The target is an NlpC/P60 family protein from Candidatus Marinimicrobia.

Target sequence: MNRYKNTLTVLITLIILSGCAGMKPSPKYTSDKSGSRKSSPVANRKSKNMPPLSVATRLSSPIKLSMLNSINRYKGVPYKWGGDTMKGMDCSGFTMKVYGESANKTIPHHAASQYKLGTKVSRKRLKFGDLVFFRDIESKGVSHVGIYIGNEEFVHASLSKGVVTSSMKQPYYAKRYVSARRLLR

Starting minibinder sequence: QEEEEEEEEEEQELLRKMFEAIERIRENPTEEDRREFMKLFAKAMKMPPNVRRVALQFYARFLKAQ

In silico complex, binder last:
């Protein structure tokens, strides 16, 4: 009995109409002032046990430290198609922002274009800062990029989770891995 | 851990298929692709907030591609 197909369509329409009505957002709370509530630390304190610093602190270059700080600042930023701000980033927007502000290196806001930069690096020679590329994530072909941080881990703007650390050993990423590029020399 | 990885894969693949349907519609609109998008969208709207947020962005693109 498919009598609710129309109901599902109506529900989607209603959601869009509601969004329409709110399209004139007078930003009543342009709270760039970091309302103390937004720093509700419980949400990020318990999940915040990522010690990439232990690997980086030994022989860190100024660029490596700056890049680590930039990466950590963007963690938790939601995914946004075409985005490159704290309000939302896509995968190449994240890498572009990190490289621009931490290494003064301009790279294009497009994963497949970034894939053409630098020197190709084999999986076993990966170092902190290398760009790692994946196929068939946002779209077919080389479509996704992140920053290698050591220990088989990379940081990226995940399509479903925003800016997070992921394992290159996770089957989803492992089977889509293409190659890496080194831009820092 | 396996369960979270399977959920992530399902979410990522759903969103990828939605995007690809929009691109096909832009190139050559068909009713089959429109129906596929709406089916995927309905499924995405039952998922966690991050997925729903992206799905809504794709829905806006879908409306412009028609």
């Amino acid at each position: 009995m498919n009598r609710y197909k129309n109901t599902l369509t109506v529900l989607i329409t209603l959601i869009i109409l509601s969004g329409c009505a709110g399209m004139k957002p007078s930003p009543k709370y342009t709270s760039d002032k970091s309302g103390s509530r937004k720093s509700s630390p419980v949400a990020n304190r318990k999940s915040k046990n990522m010690p990439p610093l232990s690997v980086a602190t030994r022989l860190s270059s100024p660029i490596k430290l700056s890049m680590l700080n930039s990466i950590n600042r963007y963690k938790g930023v939601p995914y946004k198609w075409g985005g490159d701000t704290m309000k939302g980033m896509d995968c190449s927007g994240f890498t572009m922002k990190v490289y621009g502000e931490s290494a003064n290196k301009t790279i294009p806001h497009h994963a497949a274009s970034q894939y053409k930069l630098g020197t190709k690096v084999s999986r076993k020679r990966l170092k902190f800062g290398d760009l790692v590329f994946f196929r068939d994530i946002e779209s077919k072909g080389v479509s996704h990029v992140g920053i290698y941080i050591g220990n088989e881990e990379f940081v990226h703007a995940s399509l479903s989770k925003g800016v997070v650390t992921s394992s290159m050993k996770q089957p989803y990423y492992a089977k889509r891995y293409v190659s890496a590029r080194r831009l820092l020399r | 851990q396996e369960e979270e990885e399977e959920e992530e894969e399902e979410e990522q693949e759903l969103l990828r298929k939605m995007f690809e349907a929009i691109e096909r519609i832009r190139e050559n609109p068909t009713e089959e692709d429109r129906r596929e998008f709406m089916k995927l969208f309905a499924k995405a709207m039952k998922m966690p907030p991050n997925v729903r947020r992206v799905a809504l962005q794709f829905y806006a693109r879908f409306l412009k591609a028609q």

All structures and binding outcomes described here are computed predictions, untested by experiment.

Binding is evaluated for Glu11 to Pro with Glu13 to Gly, a pair of binder swaps predicted to hurt it greatly. In the starting design, these first-helix glutamates form salt bridges with the target's Lys161 and Arg176, respectively. The variant cannot be placed reliably on the target. Both swaps remove a charge and introduce a residue that tends to destabilize helices, so either could be responsible.

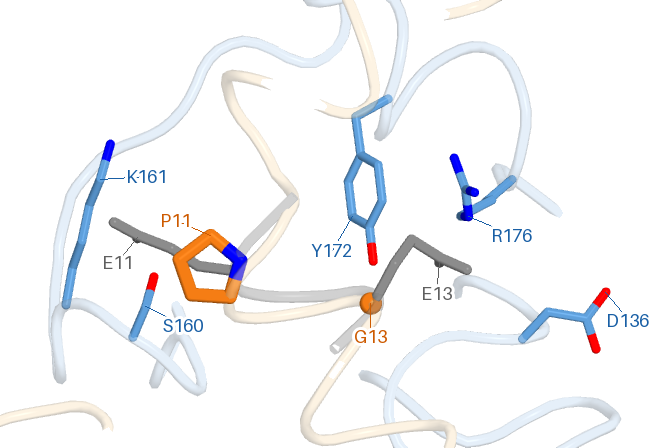
Glu11 to Pro and Glu13 to Gly, with old side chains in gray, new ones in orange, and target residues including Lys161, Tyr172 and Arg176 in blue. These views use one predicted model apiece and draw its polar contacts as dashes; some don't hold up in repeat predictions, and the text doesn't count them.

With Glu23 to Met, predicted binding goes up. The glutamate, in the first helix, has no lasting contact with the target, whereas methionine lies against the target's Trp81, whose broad ring plausibly suits a flexible, nonpolar neighbor. The binder also shifts: its Ile22 reaches the same tryptophan, its Gln12 gains a hydrogen bond to target Ser158, and its Asn50 gains one to the backbone of target Ser160. This variant becomes the working design.

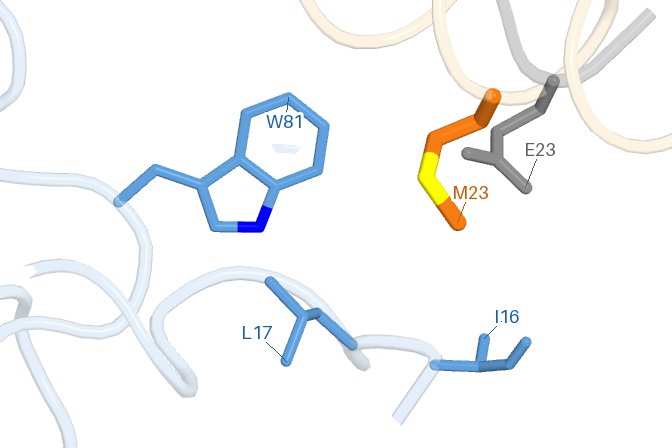
Glu23 to Met, shown with the target's Ile16, Leu17 and Trp81.

The Phe19 to Leu variant is predicted to engage the target less strongly than the working design does. From the first helix, phenylalanine touches the target's Gly19, Trp81, Glu138 and Ser139. Leucine keeps Trp81 and Glu138 but trades the others for Leu159. The accompanying shift may explain the loss, since it separates binder Glu13 from target Tyr172 and brings binder Arg16 near the similarly charged target Arg176.

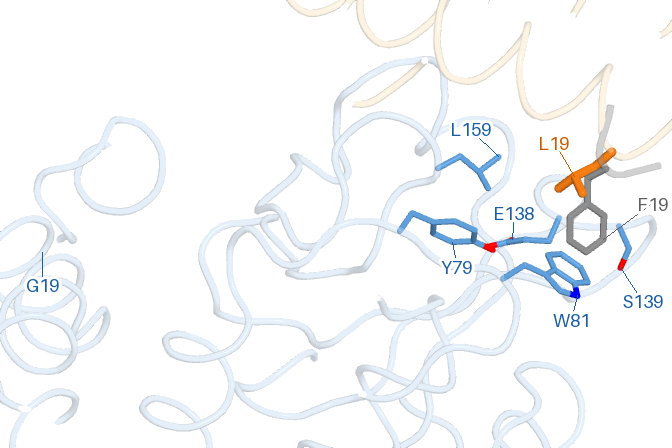
Phe19 to Leu among the target's Gly19, Trp81, Glu138, Ser139 and Leu159.

Modeled binding after Phe19 to Leu together with Asn50 to Ile is much weaker. Leucine makes the same contacts as it does alone. In the third helix, isoleucine rests against target Lys161, but its side chain cannot replace asparagine's hydrogen bond to the backbone of target Ser160. Because the pair fares worse than leucine alone, losing that bond probably adds a cost.

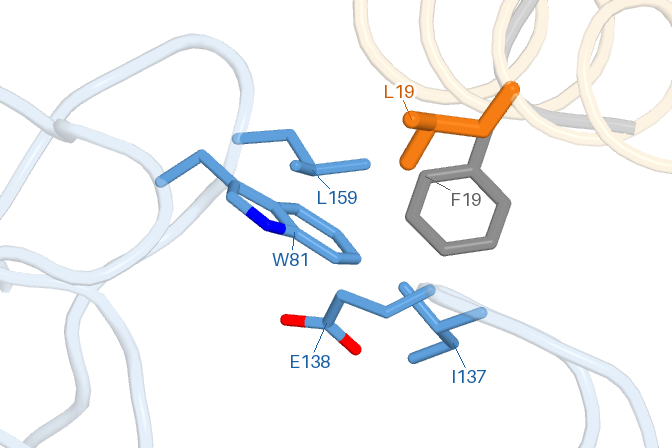
Phe19 to Leu near target Trp81, Glu138 and Leu159, with the old binder superposed on the new pose.

Following Glu13 to Lys and Arg16 to Val, the binder is expected to hold the target far less tightly. In the working design, Glu13 hydrogen bonds to target Tyr172 and pairs with target Arg176, while Arg16 lies along target Ile137 and Glu138. No dependable arrangement emerges for the variant. Lysine could repel the target's arginine, and valine is short and less suited to a helix, but their effects cannot be separated.

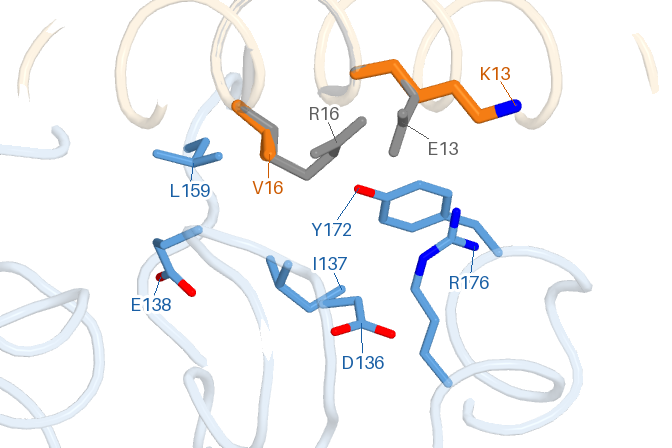
Glu13 to Lys and Arg16 to Val, laid onto the earlier pose beside target Ile137, Glu138, Tyr172 and Arg176.

For the binder carrying Glu5 to Phe and Asn50 to Arg, predicted association is favored over that of the working design. Phenylalanine, early in the first helix, takes over glutamate's contact with target Gln170, and arginine preserves the hydrogen bond to the backbone of target Ser160. A shift also brings binder Glu11 against that serine. The partners change too little to explain the gain clearly, and neither swap can be credited alone. Both join Met23 in the working design.

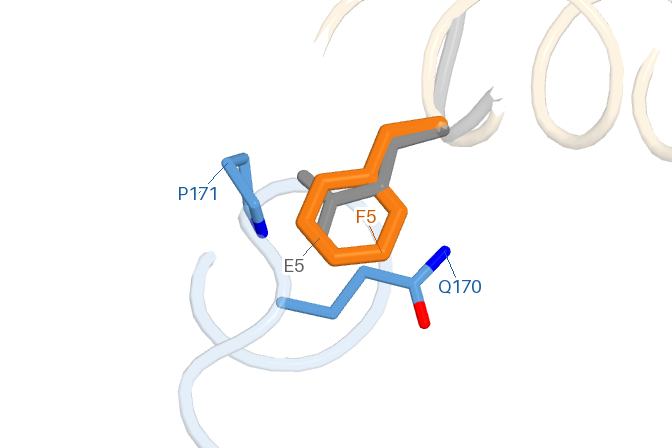
Glu5 to Phe beside target Gln170 and Pro171, with the old binder superposed on the new pose.

Evaluating Glu8 to Asn with Glu20 to Asp shows a large loss of predicted binding. Binder Glu8 forms a salt bridge with target Lys161 and hydrogen bonds to target Gln170 and Tyr173. Farther along the helix, Glu20 touches target Ser139 and bonds to the backbone of target Lys140. Both shorter replacements merely graze the target, suggesting that reach at either position, or charge at position 8, matters.

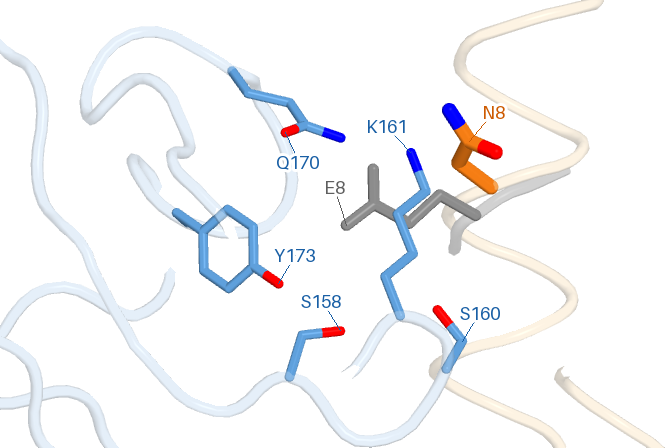
Glu8 to Asn, shown with the target's Lys161, Gln170 and Tyr173.

With Glu9 to Ala, computed binding stays about where it is. Although the binder shifts, alanine sits against target Tyr172 as glutamate does, so this contact apparently needs neither a long side chain nor a charge. The working design keeps Glu9.

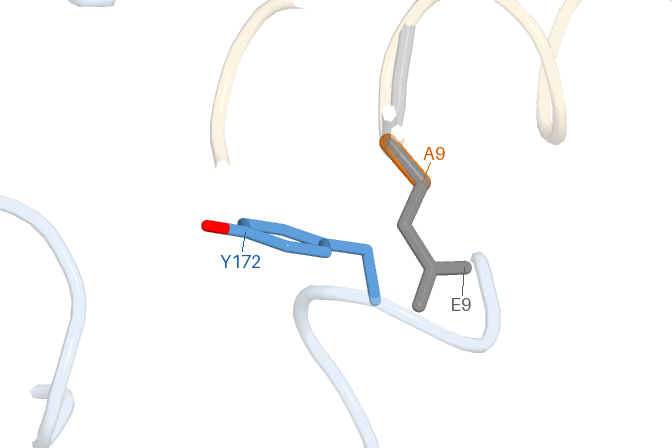
Glu9 to Ala beside target Tyr172, with the old binder overlaid on the new pose.

The variant combining Arg50 to Leu and Tyr59 to Glu is predicted to engage the target less strongly than the working design. Both sites lie in the third helix. Like isoleucine earlier, leucine meets target Lys161 and gives up the bond to the backbone of target Ser160. Tyrosine only brushes target Ile16, and glutamate finds no stable partner. The missing hydrogen bond is again a plausible cause, though the second swap may contribute.

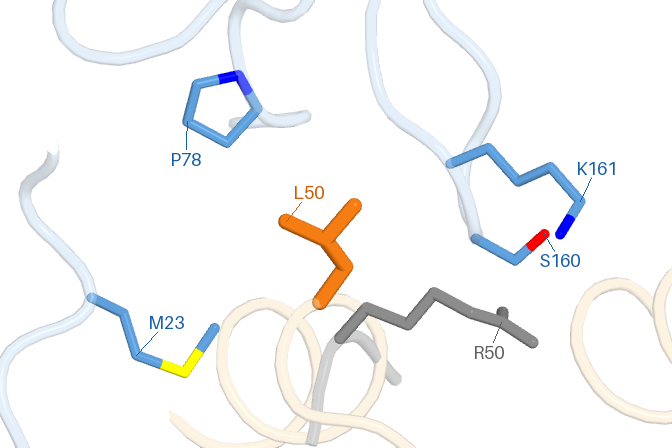
Arg50 to Leu, shown with the target's Pro78, Ser160 and Lys161.

Predicted binding after Arg16 to Glu and Phe58 to Arg is far weaker. The original arginine lies against target Ile137 and Glu138, and the third-helix phenylalanine against target Tyr79 and Trp81. The variant yields no trustworthy model of the complex. An acid facing the target's Glu138 could be repelled, and replacing phenylalanine could disrupt the aromatic packing, but neither effect is isolated.

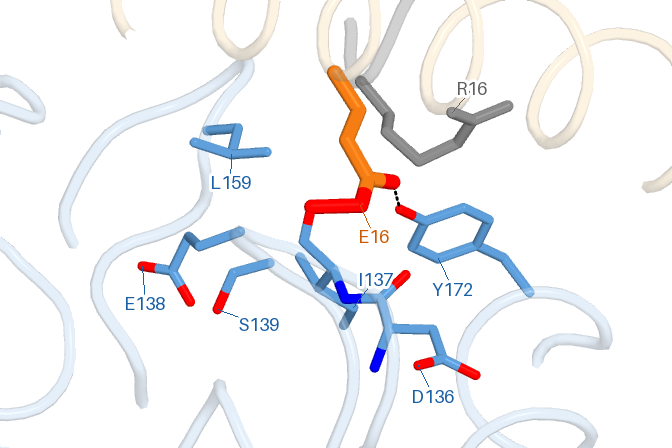
Arg16 to Glu near the target's Asp136, Ile137 and Glu138.

Following Leu15 to Phe, the binder is expected to bind less tightly. Leucine, in the first helix, fits against target Leu159 and Ser160, while phenylalanine retains only Leu159. Nearby, binder Gln12 loses its hydrogen bonds to both of those target residues. The larger ring seems to disturb this polar network, and contacts gained elsewhere do not compensate.

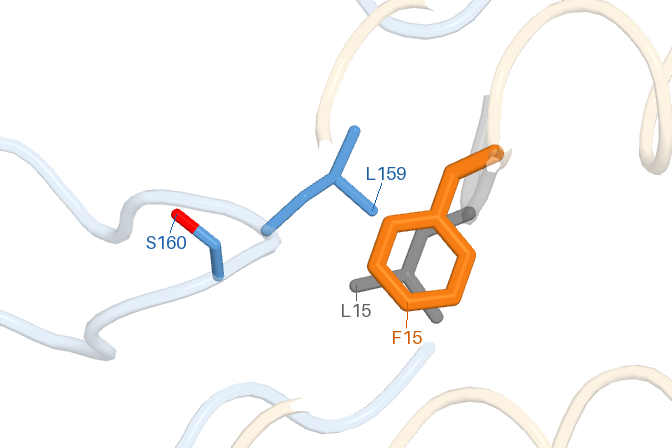
Leu15 to Phe beside the target's Leu159 and Ser160.

For the binder carrying Phe19 to Leu, now alongside Phe5 and Arg50, modeled association is disfavored relative to the working design. Leucine again exchanges target Ser139 for Leu159, and binder Arg16 again approaches target Arg176. Binder Glu8 and Glu13 lose their hydrogen bonds to target Tyr173 and Tyr172, respectively. The repetition suggests that leucine here settles the whole helix into a less favorable position.

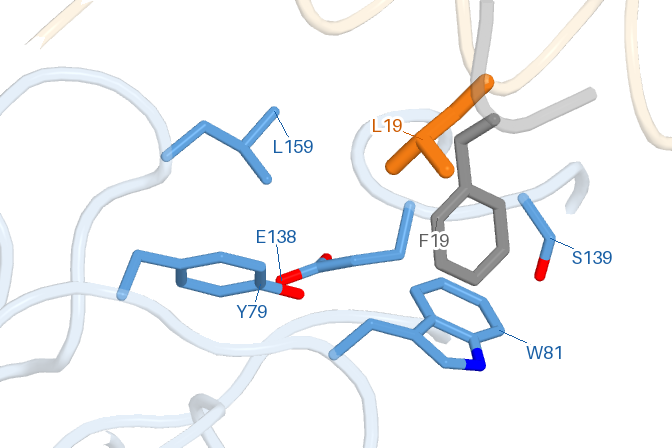
Phe19 to Leu, shown with the target's Trp81, Glu138, Ser139 and Leu159.

Binding is evaluated for Glu8 to Gln with Glu20 to Ala, which together are predicted to hurt it. Glutamine still touches target Lys161 but lacks the salt bridge and the hydrogen bonds to target Gln170 and Tyr173. Alanine loses the bond to the backbone of target Lys140 and only skims target Glu138. Since glutamine matches glutamate in length, the contacts at position 8 appear to depend on the carboxylate, although alanine may share in the decline.

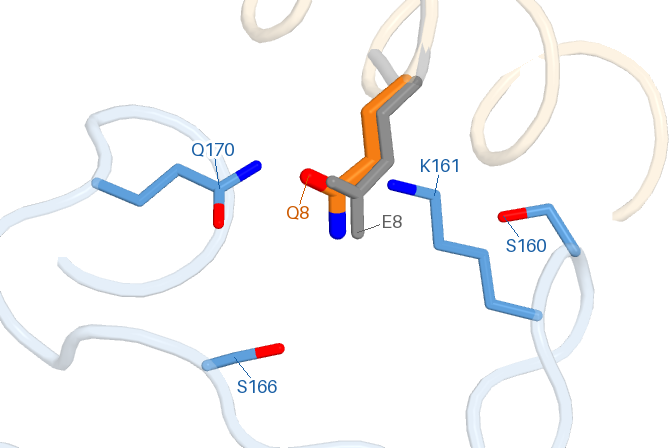
Glu8 to Gln near target Lys161 and Gln170, with the old binder superposed on the new pose.

With Glu9 to Gln, predicted binding goes down. Glutamine keeps the contact with target Tyr172, and the only loss is that between binder Glu11 and target Ser160. Removing the charge is an unlikely cause, given that alanine is tolerated, and the contacts offer no clear explanation.

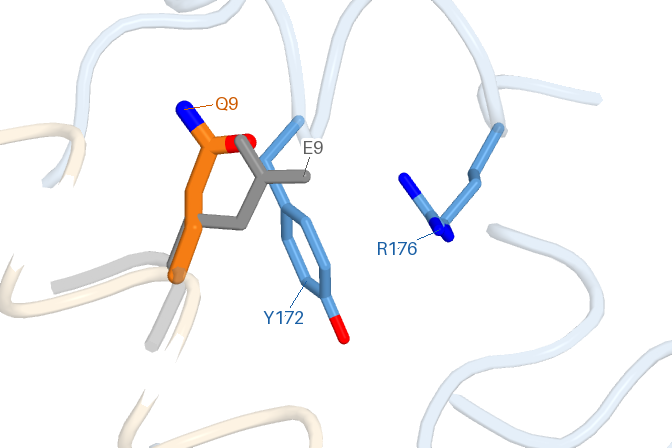
Glu9 to Gln beside the target's Tyr172 and Arg176.

The Gln12 to Asp variant is predicted to engage the target much less strongly than the working design. From the first helix, glutamine hydrogen bonds to target Ser158 and Ser160 and to the backbone of target Leu159 and Ser160. Aspartate keeps much of this, but loses the Leu159 bond and the close packing against Ser160, while binder Glu8 loses its bond to target Tyr173. Shorter, charged and lacking an amide donor, aspartate probably matches this loop poorly.

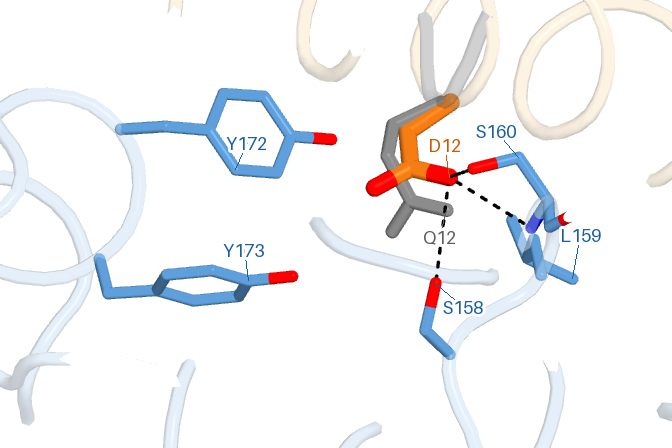
Gln12 to Asp near target Ser158, Leu159 and Ser160, with the old binder overlaid on the new pose.

Computed binding after Tyr59 to Val is weaker. Valine actually makes firmer contact with target Ile16 than tyrosine does, and the binder gains contacts with target Leu8 and Ile12. However, the neighboring binder Phe58 comes away from target Tyr79. That aromatic contact may be worth more than the additions near the target's N terminus.

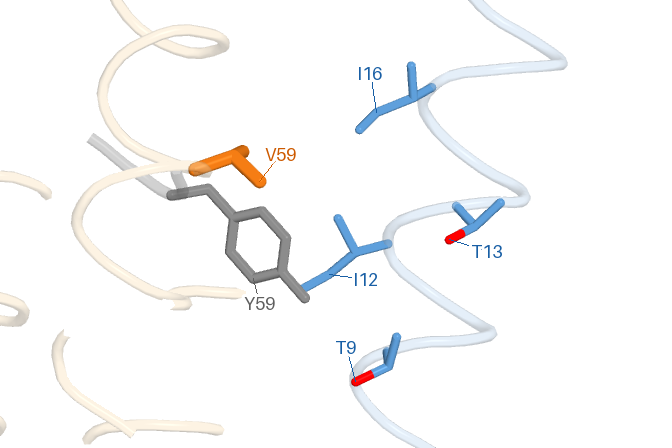
Tyr59 to Val, shown with the target's Thr9, Ile12, Thr13 and Ile16.

Following Phe19 to Lys, the binder is expected to bind the target more tightly. Lysine retains phenylalanine's packing against target Trp81 and Glu138, and adds a salt bridge to that glutamate and a hydrogen bond to target Tyr79. Binder Met23 takes over the contact with target Ser139. This mixed site appears to suit a long carbon chain with a positive tip, which makes polar bonds unavailable to phenylalanine or leucine. The swap is kept.

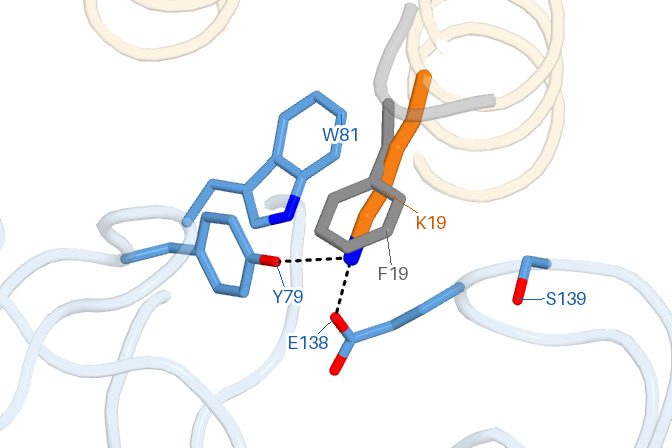
Phe19 to Lys among the target's Tyr79, Trp81, Glu138 and Ser139.

The best design overall therefore carries Glu5 to Phe, Phe19 to Lys, Glu23 to Met and Asn50 to Arg. It is predicted to bind far better than the starting design, and its interface is modeled with confidence.

Final sequence: QEEEFEEEEEEQELLRKMKEAIMRIRENPTEEDRREFMKLFAKAMKMPPRVRRVALQFYARFLKAQ

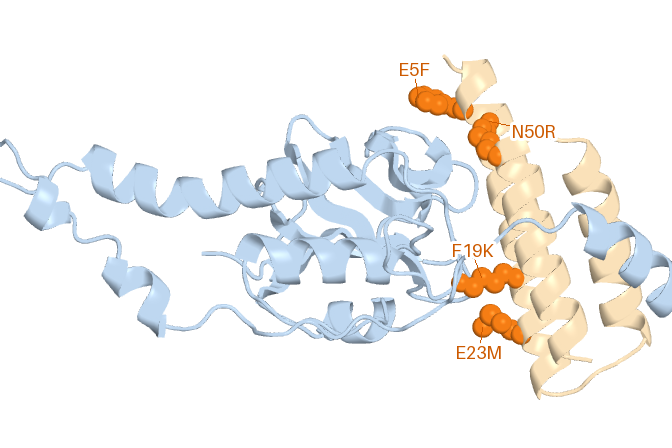
The final complex, with the target in pale blue, the binder in pale orange, and side chains that differ from the start as orange spheres.

The predictions favor a binder whose first helix carries most of the interface. Single swaps give the clearest preferences: glutamine at binder position 12 to hydrogen bond with the target's Ser158 to Ser160 segment, leucine at 15 to pack beside it, lysine at 19 to link target Tyr79 and Glu138, and methionine at 23 to cover target Trp81.

Paired swaps give less certain support to glutamates at binder positions 8 and 13, facing target Lys161 and Arg176, and at 20, reaching the backbone of target Lys140. They likewise favor arginine at 16 beside target Glu138 and, in the third helix, phenylalanine at 58 against target Tyr79 and Trp81, with arginine or asparagine at 50 bonding to the backbone of target Ser160. Binder position 5 accommodates phenylalanine, and position 9 tolerates alanine.

The models argue against aspartate at binder position 12, a bulky ring at 15, leucine at 19, glutamine at 9 and valine at 59. More tentatively, they disfavor helix-breaking residues in the first helix, shortened or neutral side chains at 8 and 20, charge reversals at 13 and 16, and purely nonpolar side chains at 50.